Substitutions in a minibinder against the MITD1 C-terminal phospholipase D-like domain-containing protein

The target was a bacterial MITD1 C-terminal phospholipase D-like domain-containing protein.

Target sequence: MSFDDLFGKYLSWVRTITVTDPYIRLFHQIRNFMELLETILRFRTSGEEIHVHLVTCAEEGKPMQQLDQLTRIQESAQELGVYVTWTFDNSGSLHARHIVTDTGWKISLDRGLDIFLPYPMNDAFSFANKMQQFRRCRAFEVTYIRLQKQGCQALYED

Starting binder sequence: NLPIVLSEETLEDNPERLIVRAIVLAPDGNIVEVIVVRKTAPGKVDTGPIDYAAVDFKTDEQLQ

Predicted structure:
Amino acid sequence: MSFDDLFGKYLSWVRTITVTDPYIRLFHQIRNFMELLETILRFRTSGEEIHVHLVTCAEEGKPMQQLDQLTRIQESAQELGVYVTWTFDNSGSLHARHIVTDTGWKISLDRGLDIFLPYPMNDAFSFANKMQQFRRCRAFEVTYIRLQKQGCQALYED
Amino acid sequence: NLPIVLSEETLEDNPERLIVRAIVLAPDGNIVEVIVVRKTAPGKVDTGPIDYAAVDFKTDEQLQ
């Protein structure tokens, strides 16, 4: 199981994607977000710029490290035509974990993006640590909702 | 209002995962397609029904 398997077919023709996960705070969680961006890049329609907006919460213990890591991702992604922005929700009431695409999909994630177990950083020569399809998964449930399009053509094509 | 399941089809049911497709009358009155992928922990069997009442049919955070 990989992010390509879970999300790939829902990324066709996407130009705008909103990712909501309160837990993009610690290093491995930010790595999970980077891995989602890698999937987005692999399934990108040719030549299109993509805008990815992250809604998450600020890390209380190391907020500057979180900000630095997100900024490094933003700068790297920009070079490839992926424009990353984020909002920190300070309300204490953010519980949603989902991905919403401008092509009409809502993908609810009971564990957010934290579905693979972290791997040791000092084990650089393990395929099972590097390749998502071989990494150990947590138990999870993902719900895909096709948002209703308004219009006569949508009714006739279903 | 609670969502009403109009139809439900199990696409995959094995020790590794459960995949279900449903047509649901959402609480707002819209008919939507819902696909659920459930992966269980190794050595654990999860045969419980899908809880469609727990599904968030809202389109974004504006309804918080």
């Amino acid at each position: 199981m990989s992010f390509d398997d879970l999300f790939g077919k829902y990324l066709s023709w996407v130009r705008t994607i909103t990712v909501t996960d309160p837990y993009i705070r610690l290093f491995h969680q930010i790595r999970n977000f980077m891995e989602l961006l890698e999937t987005i890049l692999r399934f990108r329609t040719s030549g299109e710029e993509i805008h990815v907006h992250l809604v998450t919460c600020a890390e209380e213990g190391k907020p500057m490290q979180q900000l630095d890591q997100l900024t490094r991702i933003q700068e790297s992604a920009q070079e490839l035509g992926v424009y990353v922005t984020w909002t920190f929700d300070n309300s204490g009431s953010l519980h949603a974990r989902h991905i919403v695409t401008d092509t009409g999909w809502k993908i609810s994630l009971d564990r957010g993006l934290d579905i693979f177990l972290p791997y040791p950083m000092n084990d650089a020569f393990s395929f099972a640590n590097k390749m998502q399809q071989f990494r150990r998964c947590r138990a999870f449930e993902v719900t895909y909702i096709r948002l209703q399009k308004q219009g006569c053509q949508a009714l006739y094509e279903d | 209002n609670l969502p009403i399941v109009l139809s439900e089809e199990t696409l995959e049911d094995n020790p590794e995962r459960l995949i279900v497709r449903a047509i649901v009358l959402a609480p707002d009155g819209n008919i939507v397609e819902v696909i659920v992928v459930r992966k269980t922990a190794p050595g654990k069997v999860d045969t419980g029904p899908i809880d469609y009442a727990a599904v968030d049919f809202k389109t974004d955070e504006q309804l918080q």

Every structure and outcome described here was predicted by computation, and none was measured.

The first variant changed valine 34 to tyrosine and arginine 38 to tyrosine, both in the binder's third strand. Val34 had grazed target Thr143, Tyr144 and Ile145, while Arg38 had formed a salt bridge with target Glu141. The variant ranked far worse than the starting parent sequence and had no reliable pose. Loss of the charge pair or crowding by the rings could have been responsible.

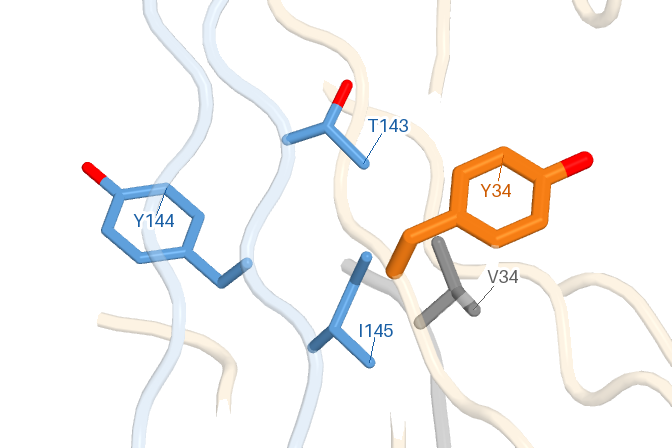
Valine 34 to tyrosine, overlaid on the parent pose near target Thr143, Tyr144 and Ile145, with the old side chain gray, the new one orange and target residues blue. Here and below, any dashes link polar atoms that lie close in one sampled model; the text goes by what most predictions agree on, which may be fewer bonds.

Isoleucine 31 to tyrosine altered a binder strand residue that brushed target Gln148. The ranking was essentially unchanged. Tyr31 made the same marginal contact, suggesting that the ring found little to pack against.

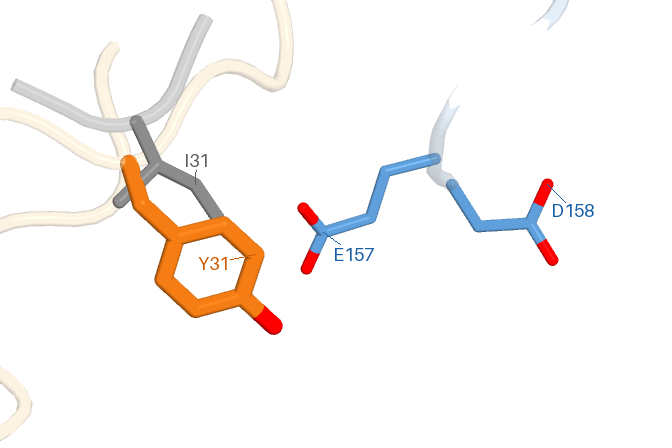
Isoleucine 31 to tyrosine, with target Glu157 and Asp158.

Lysine 39 to glutamate reversed the charge of a strand residue that lay against target Cys137 and Phe140 and shared a backbone hydrogen bond with the latter. This variant ranked far worse and could not be placed confidently. Glutamate can form the same backbone bond, so the side chain probably mattered.

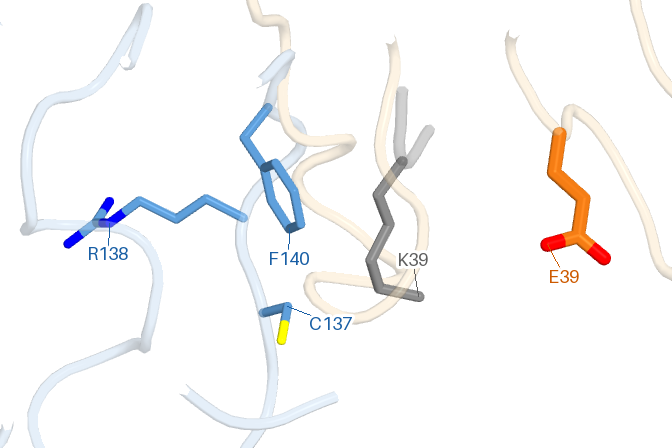
Lysine 39 to glutamate, overlaid on the parent pose near target Cys137, Arg138 and Phe140.

Asparagine 30 to arginine was combined with valine 37 to leucine in the same strand. Asn30 had no stable contact, whereas Val37 paired with the backbone of target Val142 and touched Tyr144. The pair ranked better and became the parent sequence. Leu37 kept the backbone bond and reached target Leu6 and Phe140, while Arg30 remained unengaged. Fuller hydrophobic packing by the longer leucine was a plausible cause, although the two substitutions were not separated.

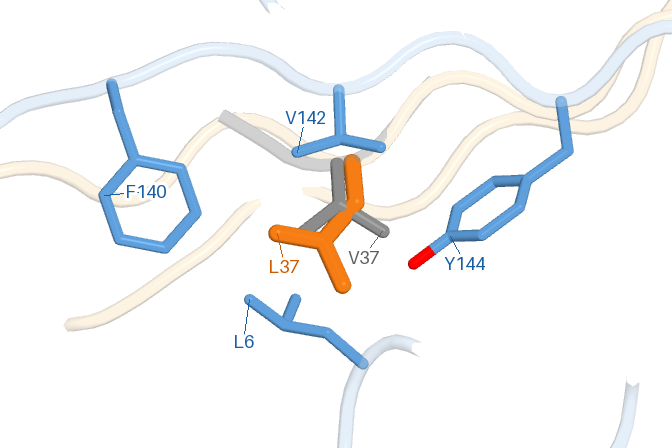
Valine 37 to leucine, with target Leu6, Phe140, Val142 and Tyr144.

The next variant carried glutamate 33 to valine and leucine 37 to lysine. Binder Glu33 had a backbone bond to target Arg146, and Leu37 held the contacts just described. It ranked worse. Both backbone bonds survived and Val33 touched target Leu155, but Lys37 exchanged target Leu6 and Phe140 for Tyr144, which may have been a poor trade.

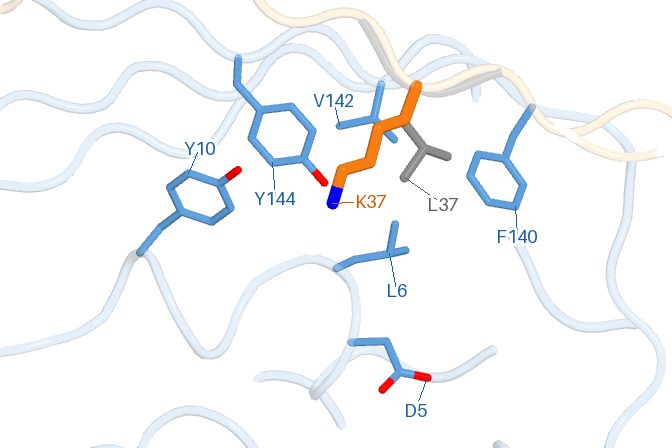
Leucine 37 to lysine, with target Leu6, Phe140, Val142 and Tyr144.

Arginine 17 to tryptophan, in the binder's second strand, accompanied phenylalanine 57 to aspartate, in a loop. The old residues had only skimmed target Met1 and Lys106, respectively. The result ranked far worse. Trp17 packed against target Met1, Cys137 and Phe140, but Asp57 made no lasting contact. The binder also shifted, losing its backbone bond to target Arg146 and its contacts with Leu6 and Thr143, which probably outweighed the new packing.

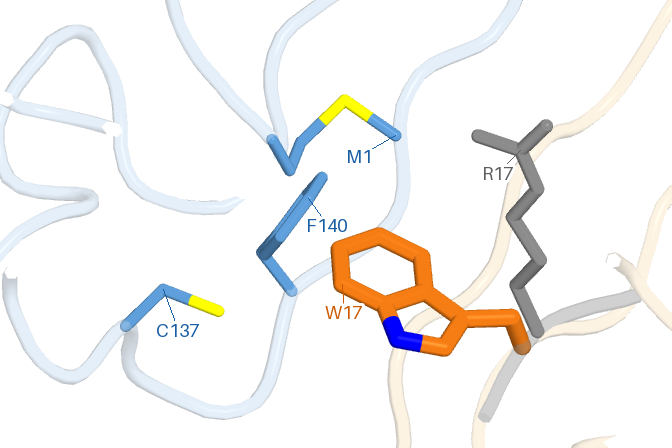
Arginine 17 to tryptophan, with target Met1, Cys137 and Phe140.

Two loop substitutions followed, alanine 41 to glutamate and lysine 58 to proline. Ala41 had lightly touched target Ala139, and the Lys58 backbone had hydrogen-bonded to target Lys106. The variant ranked about level with the parent sequence and was not retained. In a shifted pose, Glu41 met target Ala139, Pro58 met target Ile145 and Leu147, and binder Phe57 and Gln62 bonded to Lys106. Losing the contact with target Val100 may have offset these gains.

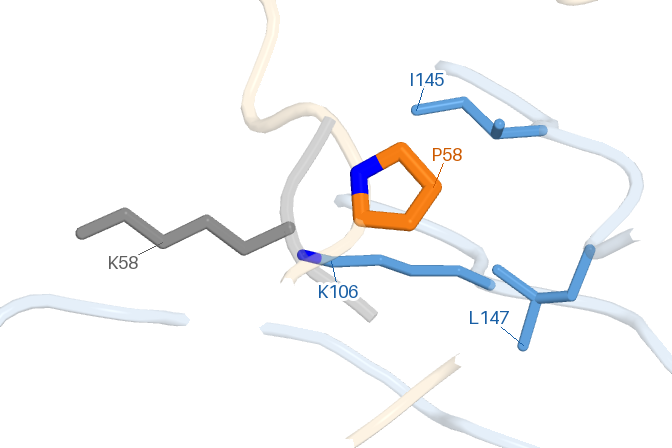
Lysine 58 to proline, with target Lys106, Ile145 and Leu147.

Leucine 37 to lysine was then made alone, replacing the side chain that rested on target Leu6 and Phe140. It ranked worse. Lys37 kept the backbone bond to target Val142 but again lay against Tyr144, supporting the inference that the Leu6 and Phe140 patch favored a nonpolar partner.

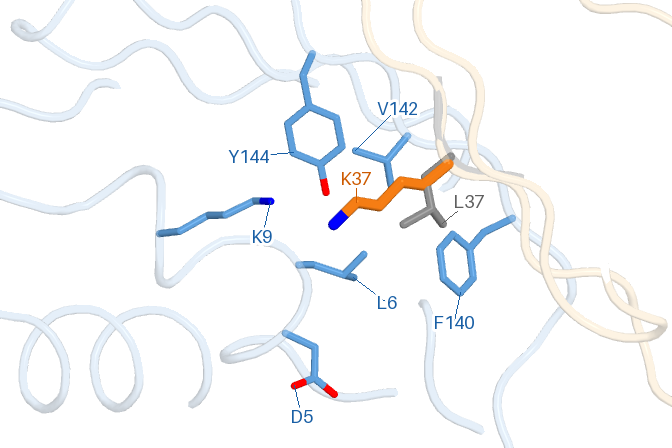
Leucine 37 to lysine, with target Asp5, Leu6, Lys9, Phe140 and Tyr144.

Lysine 39 to methionine removed the charge from the binder residue that packed and paired with target Phe140. The ranking was far worse, and no dependable pose emerged. Methionine is similarly long and flexible, so the amino group appeared important, although the contacts did not show why.

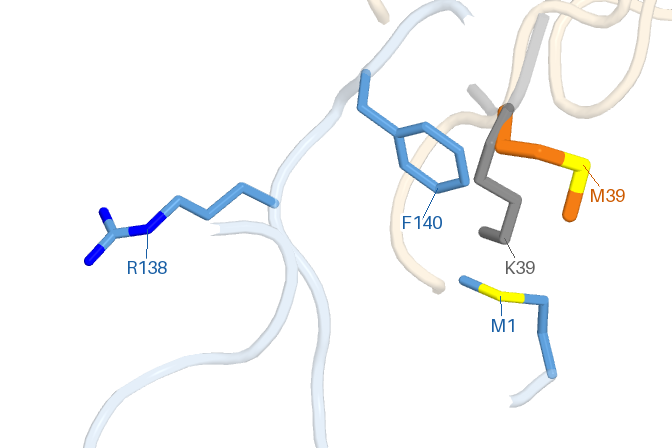
Lysine 39 to methionine, with target Met1, Arg138 and Phe140.

Lysine 58 to glutamine changed the loop residue whose backbone bonded to target Lys106. It made little difference to the ranking. Gln58 preserved the bond, suggesting that the positive charge here was dispensable.

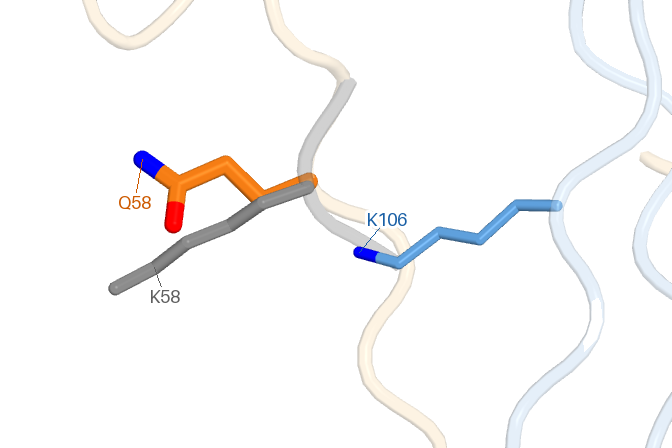
Lysine 58 to glutamine, with target Lys106.

Aspartate 56 to phenylalanine was paired with lysine 58 to arginine. Both old residues had bonded to target Lys106 through their backbones, and Asp56 had added a salt bridge. This combination ranked far worse, leaving the binder's position uncertain. Removing the acid seemed a likelier cause than the conservative change at position 58, but neither was tested alone.

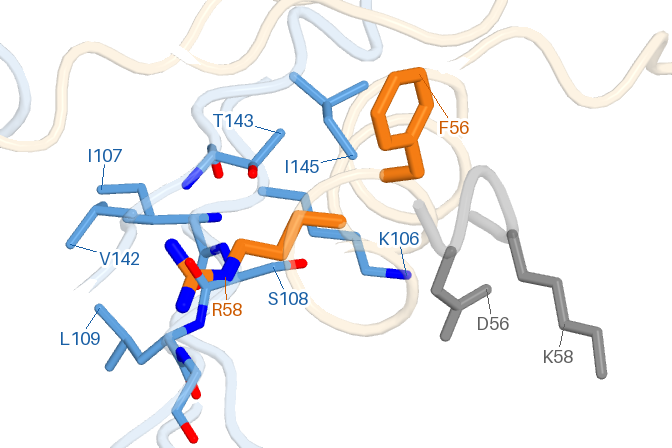
Aspartate 56 to phenylalanine and lysine 58 to arginine, overlaid on the parent pose near target Lys106, Ser108, Thr143 and Ile145.

Lysine 39 to glutamine and valine 55 to methionine altered the strand contact with target Phe140 and a loop contact with target Thr143 and Ile145. Together they ranked far worse, with no reliable complex. This matched the other replacements of Lys39, although the longer Met55 might also have interfered.

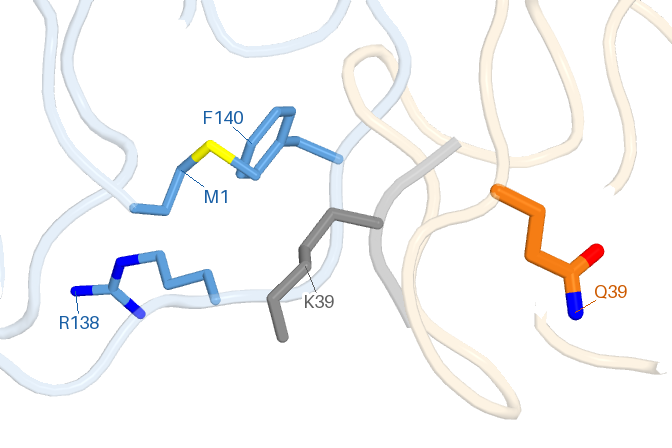
Lysine 39 to glutamine, overlaid on the parent pose near target Met1, Arg138 and Phe140.

Isoleucine 31 to valine came with valine 36 to leucine. In the parent sequence, Ile31 lacked a consistent contact and Val36 lay against target Glu141. The variant ranked far worse and gave no trustworthy pose. Leucine may have crowded the site or supported the strand less well than β-branched valine, but its effect was not isolated.

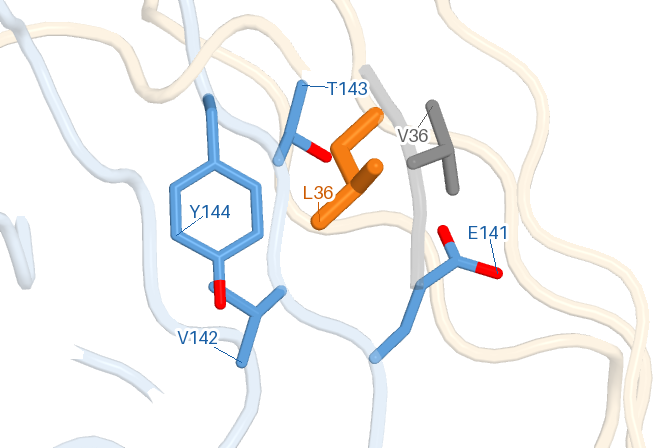
Valine 36 to leucine, overlaid on the parent pose near target Glu141 through Tyr144.

Lysine 58 to valine placed a β-branched residue where the loop backbone bonded to target Lys106. It ranked worse. The bond persisted, so the contacts did not explain the decline.

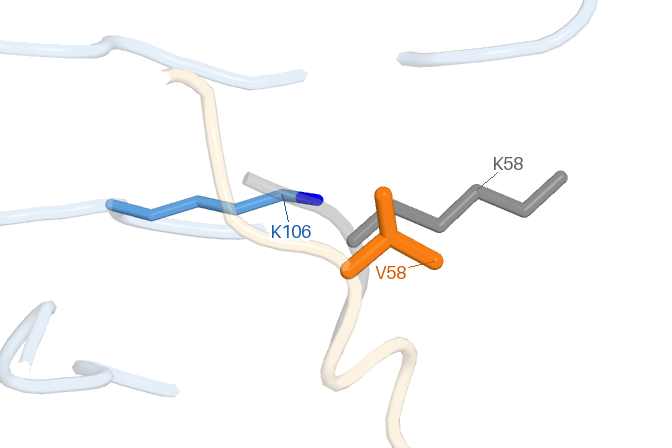
Lysine 58 to valine, with target Lys106.

Threonine 40 to histidine, at a loop position grazing target Ala139, was combined with lysine 58 to proline, at the backbone contact with target Lys106. This variant ranked better and became the parent sequence. His40 remained peripheral, while Pro58 packed against target Ile145 and Leu147. As the pose shifted, binder Val32 and Val34 replaced Val55 against Ile145, and binder Phe57 bonded to Lys106. The repacking may have helped, but proline had brought no gain alongside Glu41 and could not be credited alone.

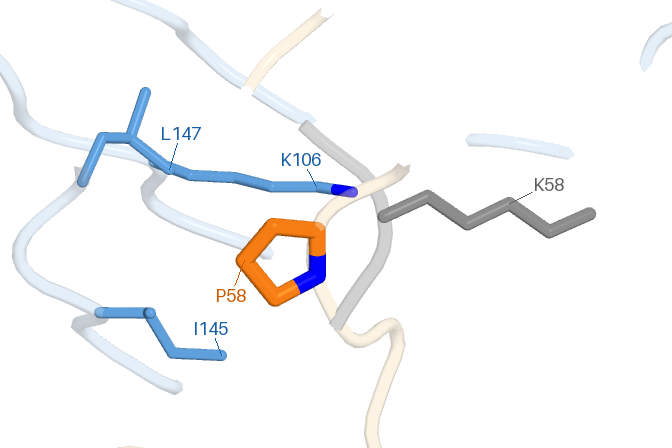
Lysine 58 to proline, with target Lys106, Ile145 and Leu147.

Glutamine 64 to serine shortened the binder's C-terminal residue, which had just reached target Gln150. The ranking stayed about the same. Ser64 had no persistent contact, consistent with a terminus that contributed little.

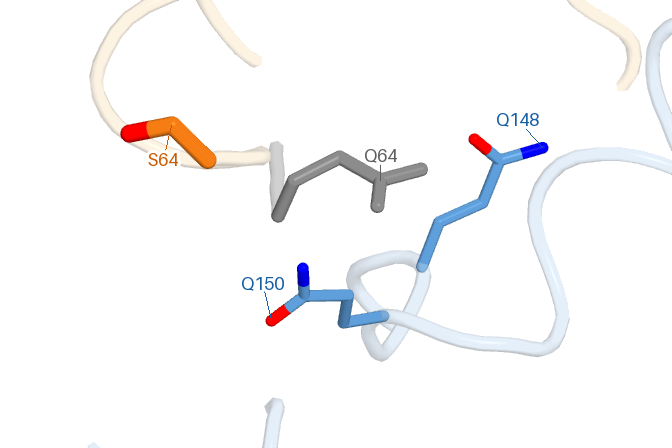
Glutamine 64 to serine, with target Gln148 and Gln150.

Arginine 17 to glutamine was made with glutamine 62 to glutamate. Arg17 had brushed target Met1, and loop residue Gln62 had packed against and hydrogen-bonded to target Lys106. The pair ranked about level with the parent sequence and was not kept. Gln17 stayed marginal, and Glu62 formed a salt bridge with Lys106, perhaps offset by the loss of binder Phe57's bond to that lysine.

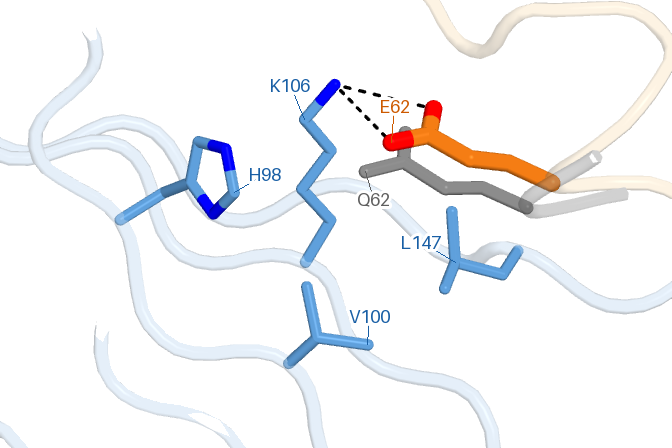
Glutamine 62 to glutamate, with target His98, Val100, Lys106 and Leu147.

Valine 32 to phenylalanine enlarged a strand residue that rested on target Ile145. The substitution ranked better and was kept. Phe32 spanned target Ile145, Arg146 and Leu147, binder Arg30 reached Leu147, and binder Ile31 gained packing and a backbone bond with target Gln148. Although some other contacts with target Ile145 and Lys106 were lost, the ring probably secured this end of the strand and extended its pairing.

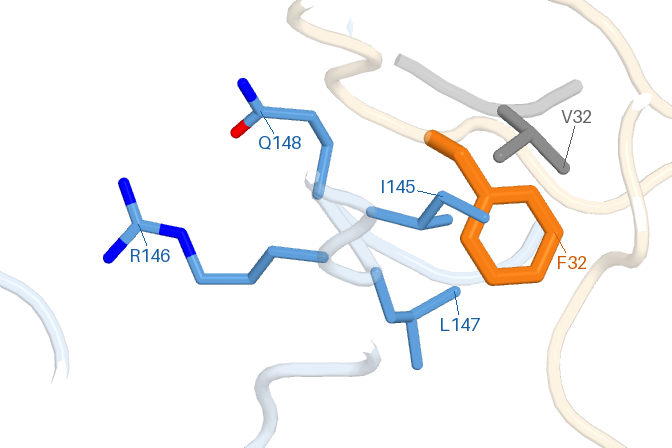
Valine 32 to phenylalanine, with target Ile145 through Gln148.

That variant was the best overall and ranked far better than the starting binder, with a confidently predicted interface. It carried the new residues Arg30, Phe32, Leu37, His40 and Pro58.

Final binder sequence: NLPIVLSEETLEDNPERLIVRAIVLAPDGRIFEVIVLRKHAPGKVDTGPIDYAAVDFPTDEQLQ

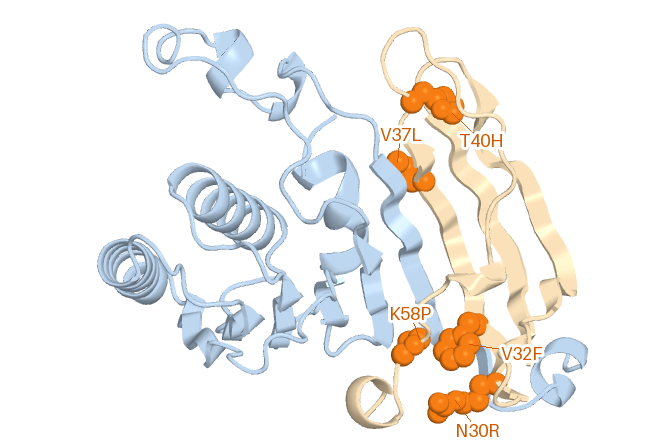
The final complex, with the target pale blue, the binder pale orange and the substituted side chains as orange spheres.

Overall, the predictions favored a binder strand whose residues 31, 33, 35, 37 and 39 paired through backbone hydrogen bonds with target Gln148, Arg146, Tyr144, Val142 and Phe140, respectively. Along that strand they favored an aromatic ring at 32 over target Ile145 and Leu147, a nonpolar leucine at 37 against target Leu6, and lysine at 39. The best model also retained salt bridges from binder Arg38 to target Glu141 and from binder Asp56 to target Lys106, with binder Pro58 against target Ile145.

Single substitutions argued against glutamate or methionine at binder position 39, lysine at 37 and valine at 58. Paired substitutions argued, less specifically, against removing either of those salt bridges, enlarging the binder's valines at 34, 36 and 55, or combining tryptophan at 17 with aspartate at 57.